Designing a minibinder for the sulfur carrier protein ThiS

The target is ThiS from Alphaproteobacteria, a small protein that carries sulfur for thiamine synthesis. Its site is a patch of strands and neighbouring loops, approached by a helical, 93-residue minibinder. All structures and binding effects here are inferred by computation, and none is observed.

Target sequence: MMAQLRVNGVEEEITARTVAELLGALGVDPAARFLAVAVNGTVVRRSEWLSRPLSPGDNVEIVRPFSGG

Starting binder: SARAIFEQLAAILRIMIAAYRELGELSEEEVEELLERIERIREEGSPEGAELIREILQRMIEEHPEAGPDDPIVRELVEFFREAMEEYREAAQ

The predicted pose of the binder on its target:
């Protein structure tokens, strides 16, 4: 099932039912340092990523390390 | 690139705003005003956009010095923000 999410201000068509699934779909290592997620203006902590549901139309902000190399 | 750095700093600020709201450090009106300012800066696309985001975030941290000790996410994001801004300033030299 296709879900339409807004990720960092950009609409994406990504199949993900939880924050953890979204991170996997984006290729993000869930163990990375300086990784933070908010959904619809609410912080979602690492302990919640596996269980936090996502719905069509959700706004997701993801911060991960800026890498110059 | 300056645009990629701006987007990362804006994402940091948006999550910090959410965390500060949860801690009771920002009212709903302050949250809405800050989010509107971020969007306006993005839309203008000024080369100084990242510095404007930095100023907002730094002021928020300074006005709420007690928030960091109570929330590990806030601590980590403050550290990350400072590292990102250092890299941005060096790239803009």
């Amino acid at each position: 099932m296709m879900a339409q999410l807004r990720v960092n201000g950009v609409e994406e068509e990504i199949t993900a039912r939880t924050v953890a699934e979204l991170l996997g779909a984006l290729g993000v290592d869930p163990a990375a340092r300086f990784l933070a997620v908010a959904v619809n203006g609410t912080v979602v902590r690492r302990s919640e990523w596996l269980s936090r549901p996502l719905s069509p139309g959700d706004n997701v902000e993801i911060v991960r390390p800026f890498s110059g190399g | 690139s300056a645009r990629a750095i701006f987007e990362q700093l804006a994402a940091i600020l948006r999550i910090m705003i959410a965390a500060y709201r949860e801690l009771g450090e920002l009212s709903e009106e302050e949250v809405e005003e800050l989010l509107e300012r971020i969007e306006r800066i993005r839309e203008e696309g000024s080369p100084e956009g990242a510095e404007l985001i930095r100023e907002i975030l730094q002021r928020m941290i300074e006005e709420h010095p007690e928030a960091g000790p109570d929330d590990p996410i806030v601590r980590e994001l403050v550290e990350f923000f400072r590292e990102a801004m250092e890299e941005y300033r060096e790239a803009a030299q």

The target's strands contribute Ala36, Val37, Ala38, Glu61 and Val63, and its loops supply Arg33 to Leu35, Gly41 to Val43, Arg45, and Arg64 to Phe66. The binder meets them with helices 1 and 4 and the loop residue Asp71. Each mutant is made from and compared with the template, the best design so far. Below, target residues are marked as such, and all others belong to the binder.

1. What does p.Asp71Asn + p.Glu76Trp + p.Phe80Asp + p.Glu83Ile do? It is predicted to weaken binding greatly, and the template stays. No reliable pose emerges. In the template, Asp71 forms a salt bridge with target Arg45, while Glu76, Phe80 and Glu83 line helix 4 against target Phe34. Neutralizing Asp71 and putting a charge in place of the Phe80 ring are both plausible costs.

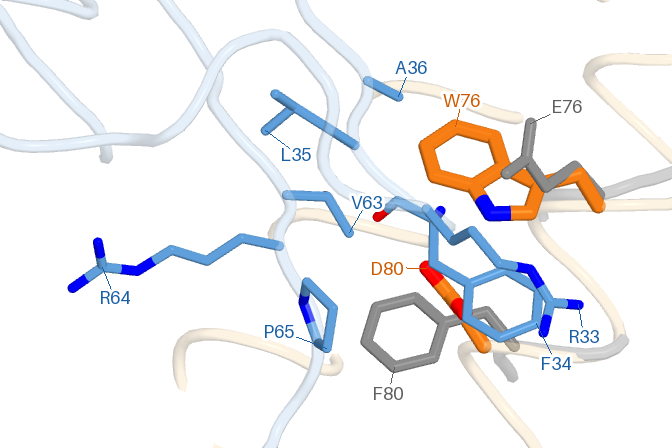
Binder p.Glu76Trp + p.Phe80Asp is laid onto the template's pose near target Phe34 and Val63, with old side chains gray, new ones orange and target residues blue. Here and below, any dashes link polar atoms that lie close in one sampled model; a bond that most other predictions lack is treated as absent in the text.

2. How does p.Ala4Leu + p.Ile12Leu + p.Ala19Met + p.Arg21Ala fare? Predicted binding weakens sharply, so the mutant is dropped. Its placement is uncertain. On helix 1 of the template, Ala4 rests on target Phe66, Ile12 meets target Val63 and Ala19 grazes target Val43. Enlarging the alanines may crowd the interface, and Ala21 cannot reproduce the Arg21 side chain's hydrogen bond to the backbone of target Gly41.

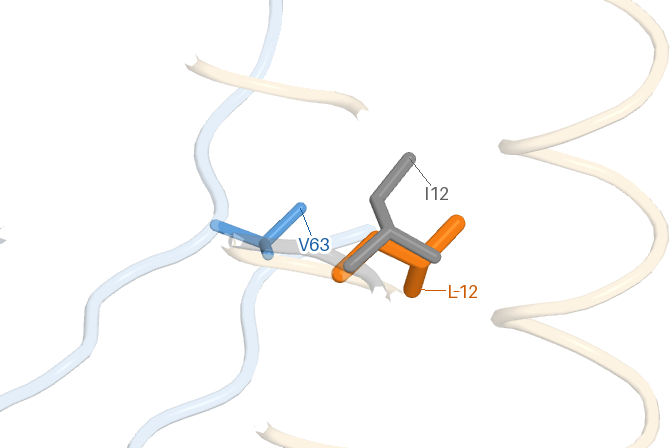
Binder p.Ile12Leu is shown with target Val63.

3. What follows from p.Ile15Gln + p.Glu76Tyr? The pair is predicted to weaken binding severely and is discarded. No dependable complex is modelled. Ile15 covers target Ala36, Val37, Glu61 and Val63, a largely nonpolar surface where an amide would probably lack partners. The tyrosine also replaces a glutamate bonded to the backbone of target Phe34, so either change could contribute.

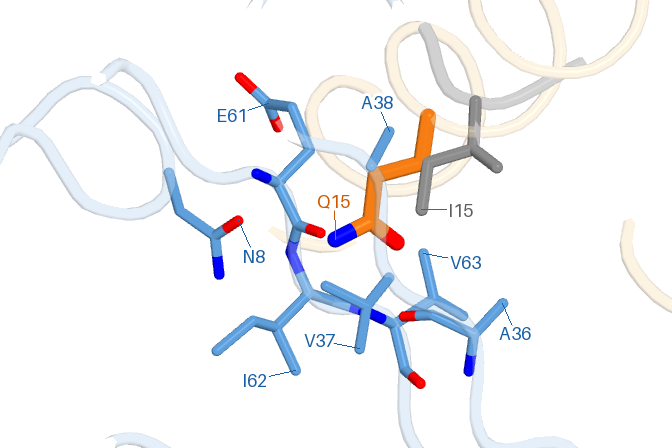
Binder p.Ile15Gln is laid onto the template's pose near target Ala36, Val37, Ala38 and Val63.

4. What is the effect of p.Ile12Ala + p.Glu22Gln? It is predicted to strengthen binding, and this mutant becomes the template. Ala12 only brushes target Val63. Gln22 retains the glutamate's packing and backbone hydrogen bond with target Val43 and adds contact with target Thr42, to which Arg21 now hydrogen-bonds. Phe80 loses target Arg64 and Pro65. A neutral amide may be easier to bury against this loop than a carboxylate, though the two changes are not tested separately.

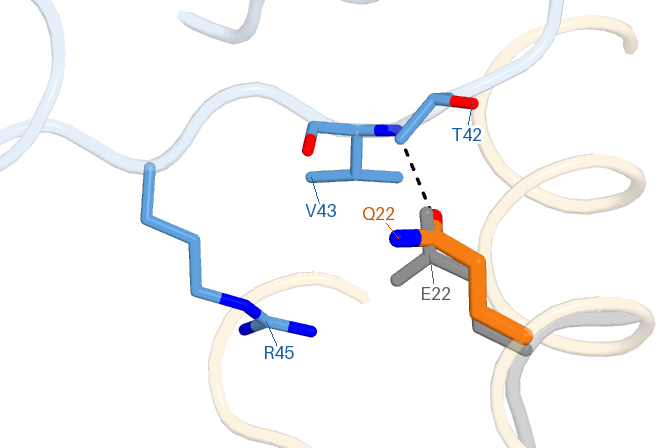
Binder p.Glu22Gln is shown with target Thr42, Val43 and Arg45.

5. Where does p.Ala4Gly + p.Ala18Val lead? Binding is predicted to weaken, and the template stands. Neither residue at position 4 holds a steady contact. Val18 extends the alanine's packing from target Gly41 to Thr42, but Arg21 loses its bond to that threonine and Glu79 its salt bridge with target Arg33. Glycine and branched valine both favor helices less than alanine does, which may cost helix 1 stability.

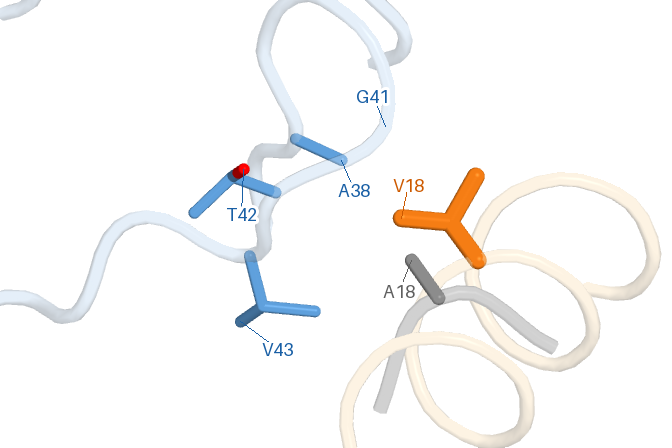
Binder p.Ala18Val is shown with target Ala38, Gly41, Thr42 and Val43.

6. How does p.Ile15Leu + p.Glu76Asp + p.Phe80Tyr + p.Glu83Ser compare? It is predicted to weaken binding and is set aside. Leu15 keeps the isoleucine's contacts except target Ile62, and Tyr80 adds a hydrogen bond to the backbone of target Arg64. However, Asp76 loses the backbone bond to target Phe34 and hardly reaches it, while Ser83 gives up both that residue and a salt bridge with target Arg33. The shorter side chains seem to leave this loop poorly held.

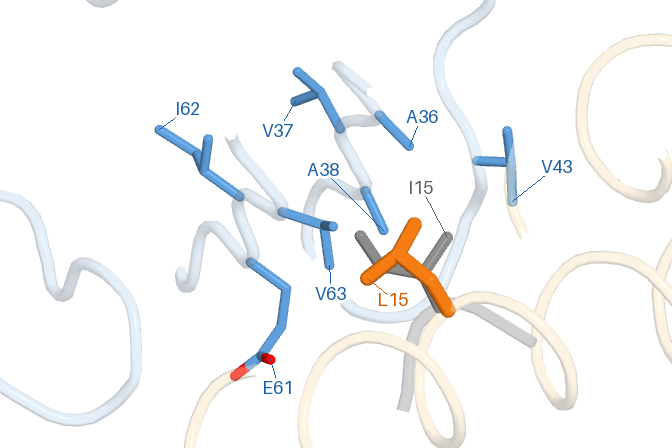
Binder p.Ile15Leu is shown with target Ala36 to Ala38 and Glu61 to Val63.

7. What comes of p.Arg42Lys + p.Leu77Ile? Weaker binding is predicted, so neither change is kept. Arg42, on helix 2, only grazes target Gly9, and the lysine has no lasting contact. Ile77 loses the leucine's packing on target Val63, perhaps because it branches closer to the backbone. Ala12 picks up that valine, but Ile15 loses target Ala38, and the polar links to target Thr42 from Arg21 and to target Arg33 from Glu79 disappear.

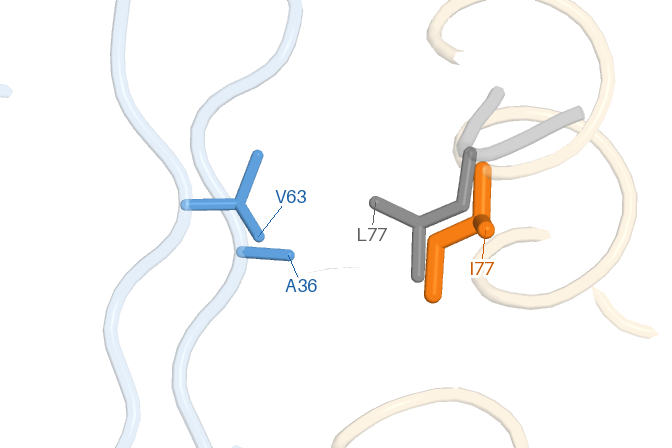
Binder p.Leu77Ile is shown with target Ala36 and Val63.

8. What happens with p.Arg14Lys + p.Phe80Thr? The pair is predicted to weaken binding, leaving the template in place. Lys14 preserves the salt bridge with target Glu61. Thr80 still touches target Phe34 and Val63 and adds a bond to the Phe34 backbone. Despite new packing by Ile73 and Glu87, Leu77 loses target Val63, and Glu79 and Glu83 lose their salt bridges with target Arg33. The small threonine may let helix 4 settle differently.

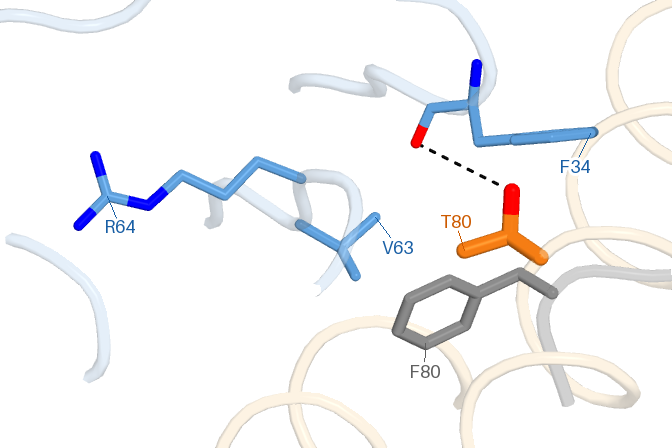
Binder p.Phe80Thr is shown with target Phe34, Val63 and Arg64.

9. What does p.Ala18Tyr + p.Glu83Met do? Binding is predicted to strengthen, and both changes enter the template. Where alanine meets only target Gly41, Tyr18 also lies against target Ala38 and Glu61 and hydrogen-bonds to the latter, a reach that valine lacks. Met83 gives up the salt bridge with target Arg33 but offers target Phe34 a nonpolar partner. Together these apparently outweigh the loss of Ile15's contact with target Ile62 and Arg21's bond to target Thr42.

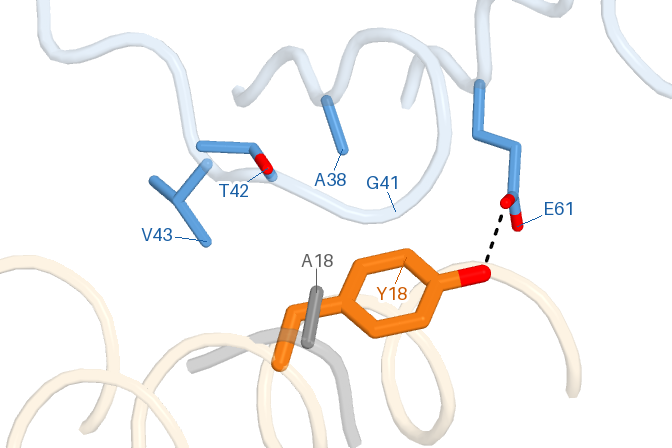
Binder p.Ala18Tyr is shown with target Ala38, Gly41 and Glu61.

10. How does p.Ala11Gly + p.Ile15Phe fare? It is predicted to weaken binding and goes no further. Position 11 makes only glancing contact either way. Phe15 keeps target Ala36 to Ala38 and adds Glu61 and Val63. Tyr18 gains target Val43 and Phe80 gains target Pro65, yet Leu77 loses target Val63, and Phe80 and Ala84 lose target Phe66. The larger ring may displace helix 4.

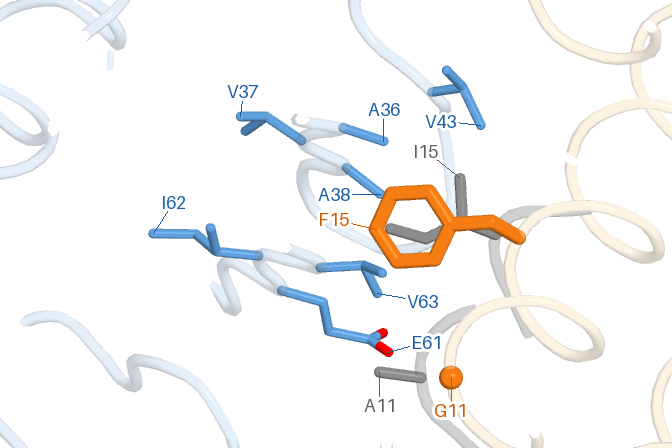
Binder p.Ala11Gly + p.Ile15Phe is shown with target Ala36 to Ala38 and Glu61 to Val63.

11. What about p.Ile15Phe + p.Glu76Asp? Predicted binding weakens, and the template is retained. Phe15 again spreads onto target Glu61 and Val63, while Leu77 loses target Ala36 and Val63, suggesting competition for space. Ile73 gains target Val43. Asp76 still contacts target Phe34 but, as in mutant 6, appears too short to bond to its backbone.

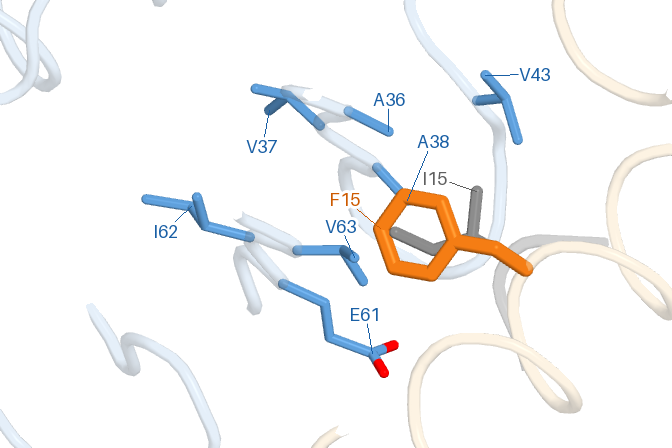
Binder p.Ile15Phe is shown with target Ala36, Val37, Ala38, Glu61 and Val63.

12. What is the effect of p.Leu77Phe + p.Ala84Pro? It is predicted to weaken binding greatly, and the mutant is abandoned. Phe77 adds target Phe34 to the leucine's contacts with target Ala36 and Val63, but Pro84 loses target Phe66. Ile15 leaves target Val37, and Phe80 trades target Val63 and Phe66 for Pro65. Proline lacks the backbone NH that a helix needs, so it may distort helix 4, and the new ring may crowd its neighbours.

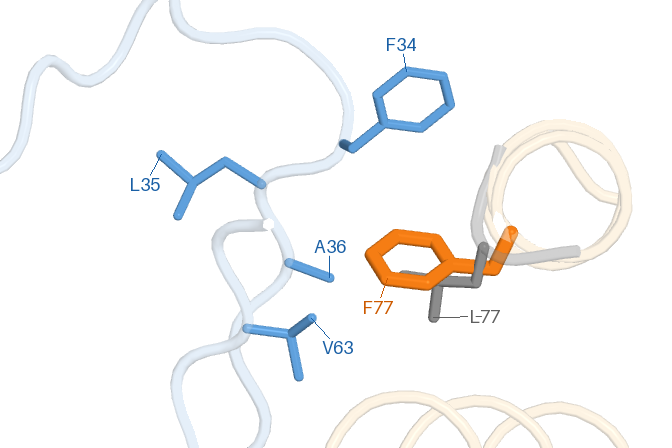
Binder p.Leu77Phe is shown with target Phe34, Leu35, Ala36 and Val63.

13. Where does p.Gln8Val + p.Ala10Val + p.Ala11Gly + p.Phe80Leu lead? The combination is predicted to strengthen binding and becomes the template. Gln8 only skims target Ile62 to Arg64, whereas Val8 packs against target Phe66, as Ala4 now does. Leu80 keeps target Phe34 and Val63 and exchanges Phe66 for Arg64 and Pro65. Leu77 loses target Val63, and Ala84 loses target Phe66. Val10 and Gly11 contribute little direct contact. A better nonpolar fit around target Arg64 to Phe66 is a likely explanation, though no single change can be credited.

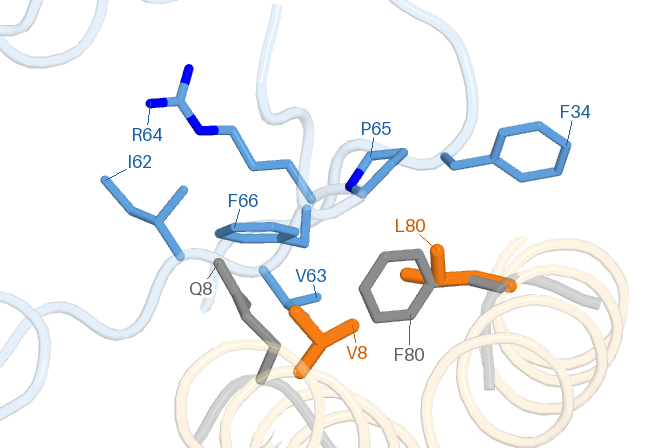
Binder p.Gln8Val + p.Phe80Leu is shown with target Phe34 and Val63 to Phe66.

14. What follows from p.Val8Ile + p.Gln22Arg + p.Asp71Glu + p.Leu80Pro? A large weakening of binding is predicted, so the template holds. No trustworthy pose is found. The replaced residues engage target Phe66, Val43, Arg45 and Phe34, respectively. Proline within helix 4 is the strongest suspect, although Arg22 could also bring positive charge near target Arg45.

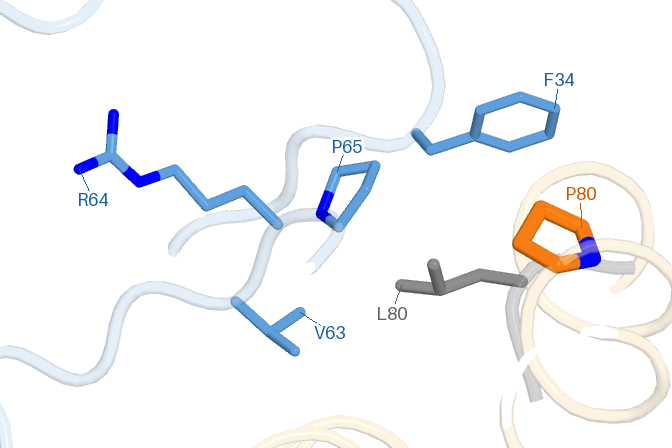
Binder p.Leu80Pro is laid onto the template's pose near target Phe34, Val63, Arg64 and Pro65.

15. How does p.Glu76Tyr + p.Glu79Lys compare? It is predicted to weaken binding substantially and is not kept. Tyr76 preserves the backbone bond and packing with target Phe34 and extends both to target Leu35. But Lys79, Leu80 and Met83 all lack the template's contact with target Phe34. The tyrosine may shift that loop, and the lysine may be repelled by target Arg33.

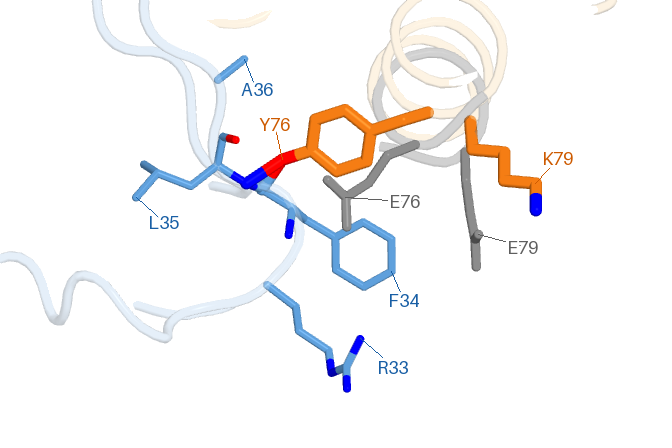
Binder p.Glu76Tyr + p.Glu79Lys is shown with target Arg33, Phe34, Leu35 and Ala36.

16. What comes of p.Arg14Tyr + p.Ala19Ile? Binding is predicted to weaken sharply, and the template is unchanged. The complex cannot be placed with confidence. Tyrosine cannot replace the Arg14 salt bridge with target Glu61. Ala19 only just reaches target Val43, and isoleucine, like the earlier methionine, may be too bulky there.

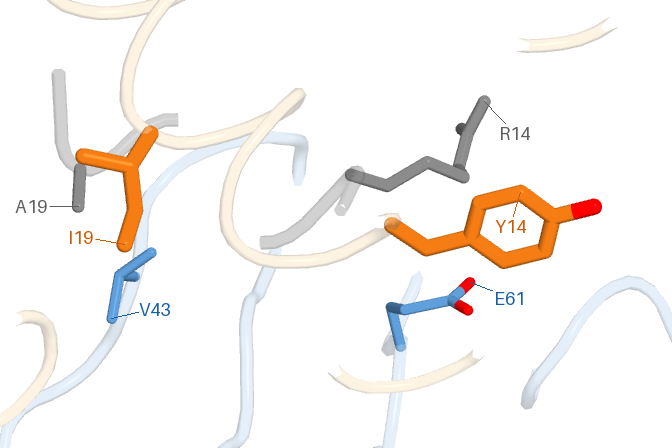
Binder p.Arg14Tyr + p.Ala19Ile is shown with target Val43 and Glu61.

The best design is mutant 13, which carries p.Gln8Val + p.Ala10Val + p.Ala11Gly + p.Ile12Ala + p.Ala18Tyr + p.Glu22Gln + p.Phe80Leu + p.Glu83Met. It is predicted to bind far more strongly than the starting binder, with a confidently modelled interface.

Final binder: SARAIFEVLVGALRIMIYAYRQLGELSEEEVEELLERIERIREEGSPEGAELIREILQRMIEEHPEAGPDDPIVRELVELFRMAMEEYREAAQ

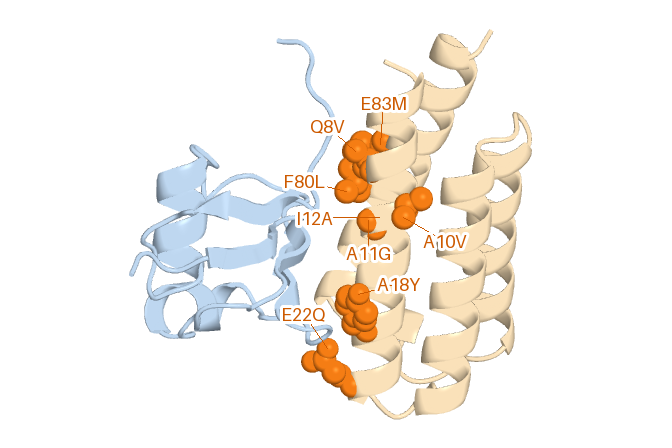
The whole final complex shows the target in pale blue, the binder in pale orange and side chains that differ from the start as orange spheres.

What does this target want? Since the changes come in groups, each preference is an inference. The predictions favor moderately sized nonpolar side chains at the centre: Ile15 over target Ala36 to Ala38 and Val63, Leu77 on target Ala36, and Leu80 between target Phe34 and Pro65. They favor Ala4, Ile5 and Val8 around target Phe66, and Glu76, Glu79 and Met83 around target Phe34, with position 76 long enough to bond to the backbone.

At the edges, they favor positive Arg14 and the hydroxyl-bearing ring of Tyr18 for target Glu61, hydrogen bonds from Arg21 and Gln22 to the backbone of target Gly41 and Val43, and negative Asp71 for target Arg45. They disfavor proline in helix 4, polar residues at 15 or 80, rings at 15, 76 or 77, bulk at 19, and positive charge at 79. Extra contacts at one position appear to help only when the surrounding interface can accommodate them.